# Minibinder mutations at the surface of a DUF4325 protein

The target is a DUF4325 domain-containing protein from Bacteroidota.

Target sequence: MTINFSHFGTHLGTRFLGETVRKDIEQALVIEALVVFDFSGVEFISHSFADECFGKLLLSMKIEELKSKTTFKDASILVKRTIAFALKERLLQLETA

Starting binder sequence: MDSWDDLIRILIKKEPEQDRNVIKEQRRIFKKLLADFKEKTGGKDKKMIKKFEEYIDKLSKIKTFDEMMALEDLEAELMNAWFAAQ

Backbone model:
Amino acid sequence: MTINFSHFGTHLGTRFLGETVRKDIEQALVIEALVVFDFSGVEFISHSFADECFGKLLLSMKIEELKSKTTFKDASILVKRTIAFALKERLLQLETA
Amino acid sequence: MDSWDDLIRILIKKEPEQDRNVIKEQRRIFKKLLADFKEKTGGKDKKMIKKFEEYIDKLSKIKTFDEMMALEDLEAELMNAWFAAQ
């Protein structure tokens, strides 16, 4: 299954949007063996979108499970850096809990 | 390769040139968003326009990706305003 992030816009900037997409990802992961995050046509994501959409997945699943069930496609370096930052913040937070 | 390993490598690899390039790209994007915001609001939300300009100016003065991410509250405020104007 492929989630086309450009369906939600070219500039993904709000926590509300991040939560909406995260719910779609969570539903897809119950059913599908592989979910592809397609960022074709997405120019920008904000830190808050990335945390709400991707960072918060780590509250309900381990990073190893997420890595095994998902992959990325056509994300720019800026988008990748932002996602990676949000995930690292959550991983550090979970370690210190 | 579009894997999680690529994302982790990006985090571990500390390259000042890459940081400068992504900060420059973020600044370019926010200049476009400001122009669009002015068009859609008719230039009437001068307080928010000033906040956009402040963010864009700060992006010209920082050097690291972590510094850019530290501006997340202002980034979020601007994105909320931009979306509301759409």

All structures and outcomes here come from computation, and none is measured.

## The E43 loop and the H47 helix

What happens to binding if we go with I29T+K32H? In the starting binder's second helix, I29 rests against target E43 and F44, and K32 forms a salt bridge with E43.

Predicted binding gets much weaker, so the starting design remains the parent. T29 keeps only F44, H32 makes no lasting contact, and binder R28 also loses its bridge to E43. Leaving this acidic target residue without either positive partner may explain the drop.

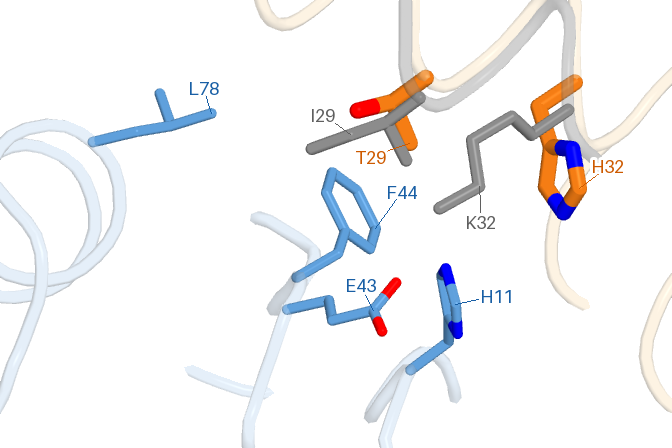
I29T+K32H beside target H11, E43, F44 and L78, with old side chains gray, new ones orange and target residues blue. Dashes in these pictures mark polar contacts in a single prediction; the text follows the consensus of the predictions, so the two can differ.

Is there any binding penalty from E72K? E72, in the binder's fourth helix, touches and hydrogen-bonds to target H47 and lies near target E89.

None; the prediction is a gain, and this mutant becomes the parent. K72 still touches H47, without the hydrogen bond, and forms a salt bridge with E89. Replacing repulsion between two acids with attraction is the likely benefit.

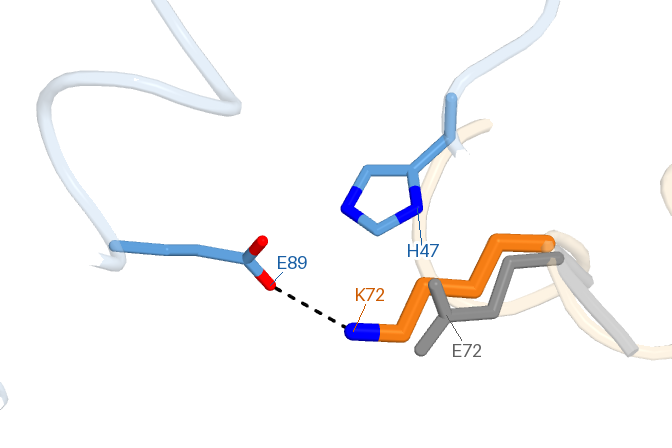
E72K beside target H47 and E89.

## F44 and the face of the R81 helix

What consequence does I29V+F65R have for binding? Binder I29 contacts target E43 and F44, while F65, in the fourth helix, lies against target R81 and F85.

Binding is predicted to weaken, and the parent stays. V29 keeps both contacts. R65 touches F85 and K88 but leaves R81, which also loses its salt bridge to binder D19. A positive side chain may sit poorly between basic target residues, though the two mutations are not tested separately.

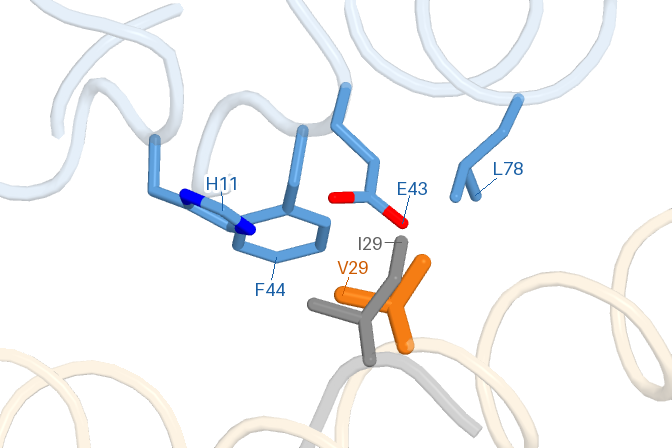
I29V beside target H11, E43, F44 and L78.

In which direction, if any, does Q26F+F65D move binding? Q26, in the binder's second helix, touches target F44, and binder F65 covers target R81 and F85.

Sharply downward in the prediction, so neither mutation is kept. F26 reaches target F44, H47 and L78, while D65 bridges to R81 and still touches F85. These contacts look favorable and do not explain the drop. Possibly a small, charged aspartate cannot replace a broad aromatic surface, or F26 crowds binder E75, which loses contact with F44.

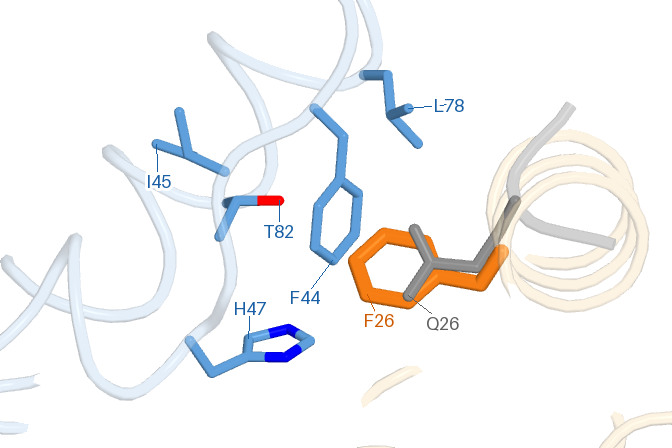
Q26F beside target F44, I45, H47, L78 and T82.

## H11 and the R81–F85 patch

What happens to binding with W82S? W82, near the end of the binder's fourth helix, leans on target H11.

Nothing really; modelled binding is roughly unchanged, and the parent is retained. S82 has no stable contact with the target, suggesting that the large ring's contact with H11 contributes little.

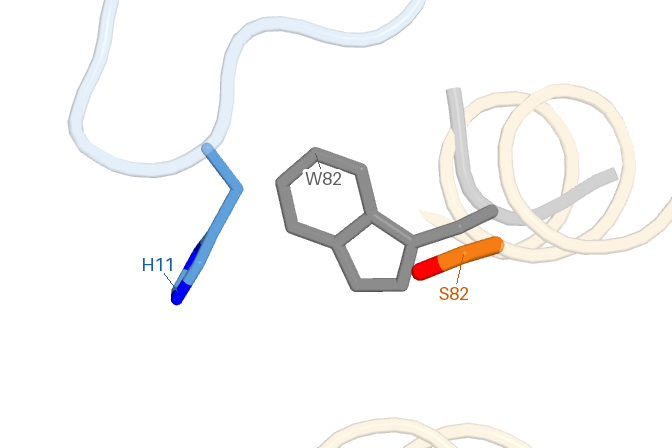
W82S beside target H11.

Does L33R+F65L carry any binding penalty? L33, in the binder's second helix, touches target H11, and binder F65 spans target R81 and F85.

Yes, a large predicted penalty, and the mutant is set aside. R33 hydrogen-bonds to H11 and touches both H11 and F44, while L65 keeps R81 but loses F85. Leucine may lack the reach and flat face of phenylalanine. R33 could also be responsible, since binder M79 loses its contact with G13 in the target's H11 loop.

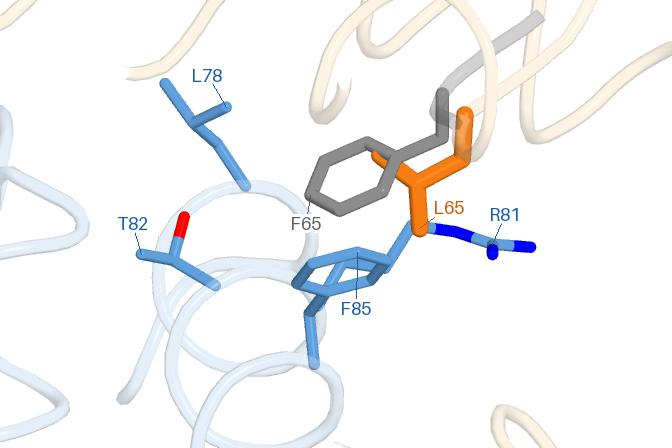
F65L beside target L78, R81, T82 and F85.

## The hydrophobic pocket around F72

How does W4I+M68Q affect binding? W4, in the binder's first helix, sits among target L66, K67, F72 and L87 and hydrogen-bonds to T70. M68, in the fourth helix, only grazes target L78.

Computed binding becomes stronger, and this mutant is the new parent. I4 gives up the hydrogen bonds, keeps the other neighbors and adds target I63, while Q68 remains at the margin of L78. A compact, branched side chain may fit this largely nonpolar pocket better, although a contribution from M68Q cannot be excluded.

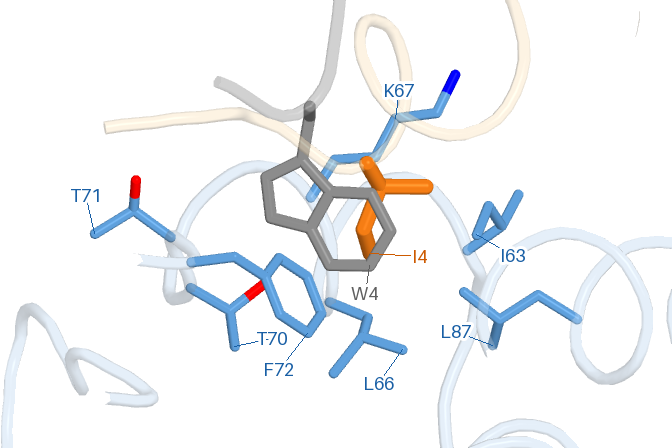
W4I among target I63, L66, K67, T70, T71, F72 and L87.

## The H11 and F44 loops

Which way, if either, does binding shift with F30Y+K32G? In the binder's second helix, F30 meets target F44 and K32 pairs with target E43.

Neither way, by prediction, so the parent stands. Y30 preserves the aromatic contact with F44, and G32 loses the salt bridge. Binder R28 still pairs with E43, which may make the lysine dispensable.

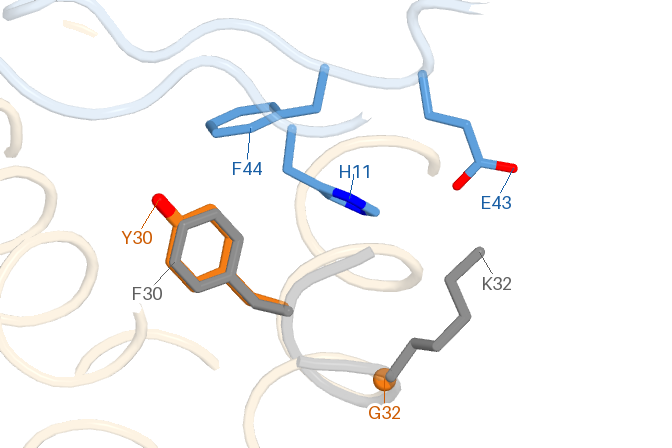
F30Y+K32G beside target H11, E43 and F44.

What happens if we choose W82Q? In this parent, too, binder W82 rests on target H11.

Expected binding stays about the same, and the mutation is not carried forward. Q82 finds no steady partner, and neighboring binder F83 loses target H11 and G13. This end of the helix seems able to shed contacts cheaply.

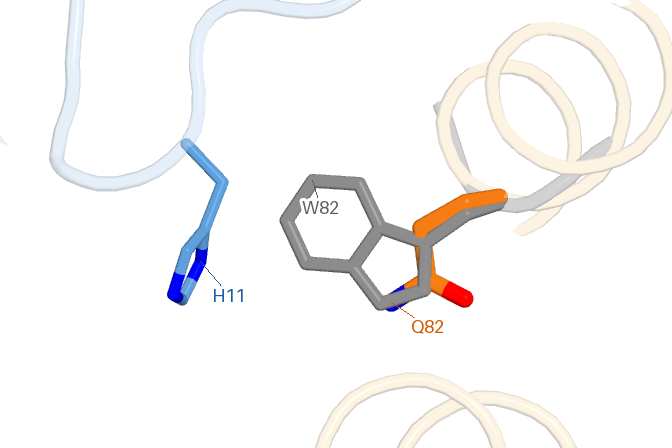
W82Q beside target H11.

Is there any cost to binding from F30I+M79L? Binder F30 touches target F44, and M79, in the fourth helix, lies against target G13 and F44.

Yes, binding is predicted to be weaker, and the parent is kept. I30 no longer holds a target contact, whereas L79 retains both of methionine's partners. Losing the aromatic ring beside F44 is a plausible cause, but branched leucine could also fit less well than flexible methionine.

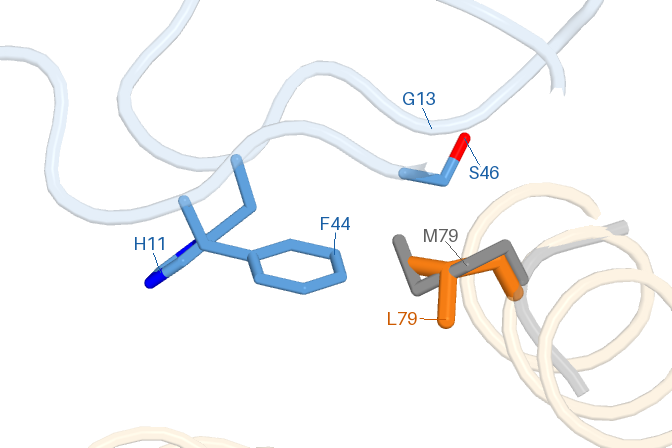
M79L beside target H11, G13, F44 and S46.

## The binder's first and fourth helices

What consequence does L7G+M79V have? L7, in the binder's first helix, nestles against target F72, K80 and I83, while binder M79 touches target G13 and F44.

Modelled binding becomes weaker, so both mutations are dropped. G7 merely brushes target A84, V79 keeps G13 and F44, and binder M1, I4 and I10 each lose some packing. Glycine removes a hydrophobic side chain and tends to loosen helices, which probably matters here, though M79V may share the cost.

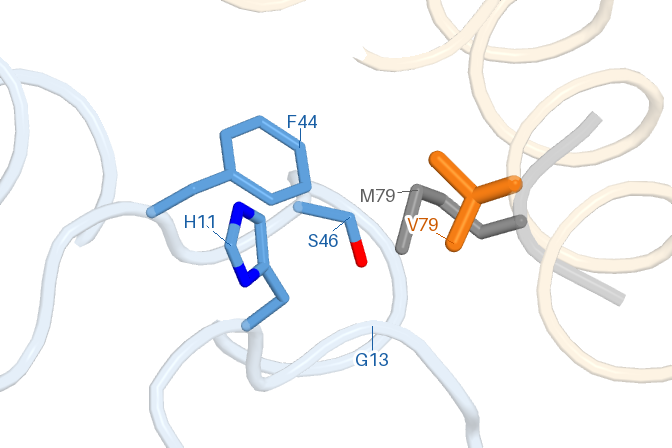
M79V beside target H11, G13, F44 and S46.

For I8V, what is the direction of any change in binding? I8, in the binder's first helix, makes only glancing contact with target A84.

No change is predicted, and the parent stays. V8 is just as marginal to A84, so trimming one carbon probably removes little from the interface.

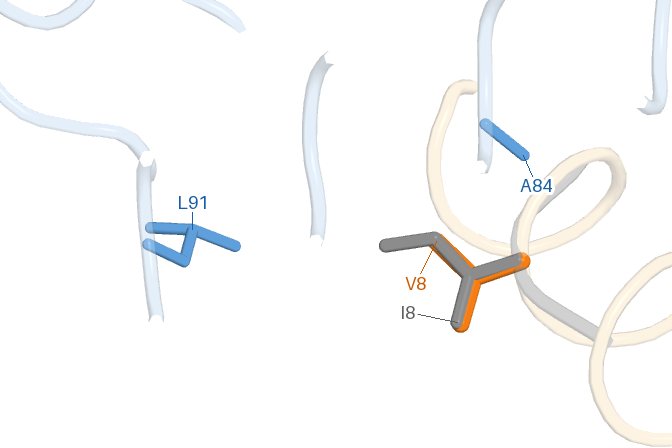
I8V beside target A84 and L91.

What happens to binding if we go with W82N? The binder tryptophan being replaced lies against target H11.

Very little in the prediction, and W82 is retained. N82 makes no persistent contact, and binder F83 again leaves target H11 and G13. Serine, glutamine and asparagine all give the same outcome, supporting the view that position 82 needs no large ring.

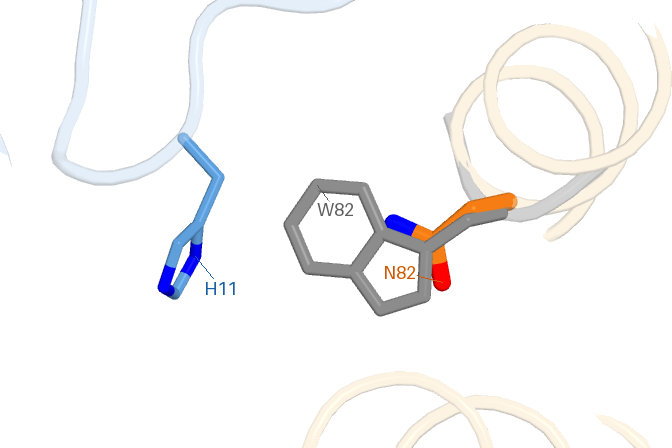
W82N beside target H11.

Does A76M bring any binding penalty? A76, in the binder's fourth helix, scarcely reaches target S48.

None is predicted, and no bonus either, so the parent is unchanged. The longer M76 does settle against S48, but a small polar serine probably offers little hydrophobic surface to bury.

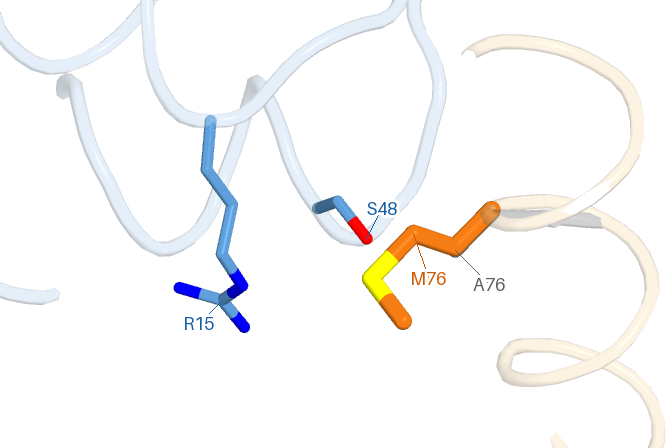
A76M beside target R15 and S48.

## The charged edge at E43

What does E25R+K32R do to binding? In the binder's second helix, E25 sits near the like charge of target E43, while K32 forms a salt bridge with it.

Computed binding is essentially unchanged, and the mutant is not adopted. R25 touches target L78 and R32 maintains the bridge, but binder R28 loses its own. Relief from repulsion may be offset by that loss, or E43 may gain little from extra positive neighbors.

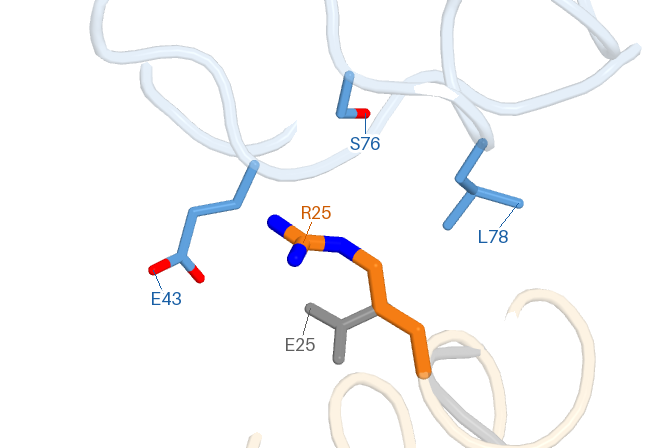
E25R beside target E43, S76 and L78.

Does I29N move binding in either direction? Binder I29 lies against target E43 and F44.

Predicted binding holds roughly level, and the parent stays. N29 keeps only F44, and binder R28 loses its bridge to E43, much as in I29T+K32H. Here, however, binder K32 still pairs with E43. That surviving bridge may explain the difference, although the parents and the residues at position 29 also differ.

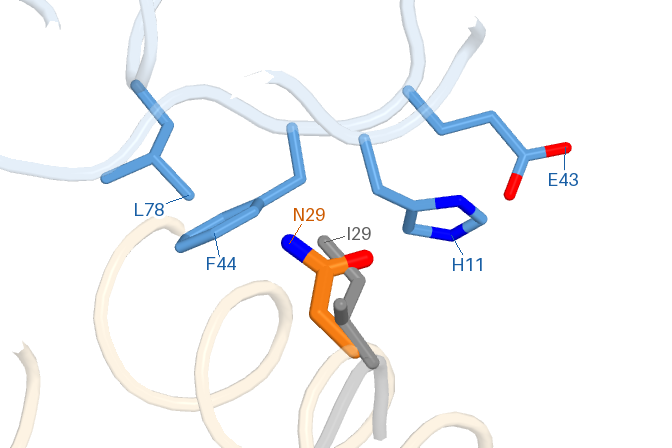
I29N beside target H11, E43, F44 and L78.

## The whole interface

The best design of the series carries W4I+M68Q+E72K. It is predicted to bind far better than the start, and its interface is modelled with confidence.

Final binder sequence: MDSIDDLIRILIKKEPEQDRNVIKEQRRIFKKLLADFKEKTGGKDKKMIKKFEEYIDKLSKIKTFDEQMALKDLEAELMNAWFAAQ

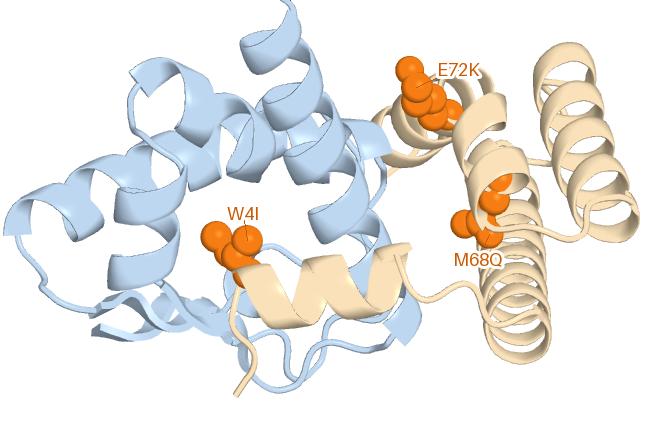
The final complex, with the target pale blue, the binder pale orange and the side chains that differ from the start as orange spheres.

What does this target want from a binder? Along the binder's first helix, the predictions favor aliphatic side chains around target F72: isoleucine at 4, tested only together with Q68, and leucine at 7. In the fourth helix they favor phenylalanine at 65 against target R81 and F85, and lysine at 72 near target H47 and E89. E72K is the only gain traced to a single mutation. Its salt bridge is absent from the final model, so removing the negative charge may matter more than forming the pair.

Around target F44, the predictions favor an aromatic residue at binder position 30 and methionine at 79. At target E43, they are consistent with keeping a positive partner at binder position 28 or 32. Binder position 82 accepts smaller polar residues, 8 accepts valine and 76 accepts methionine, all without predicted gain.

The changes to avoid are an acid at 72, stripping E43 of both its salt bridges, and giving up F65, L7 or the ring at 30. Apart from the first, these cautions rest on paired mutations, so each residue's share remains an inference.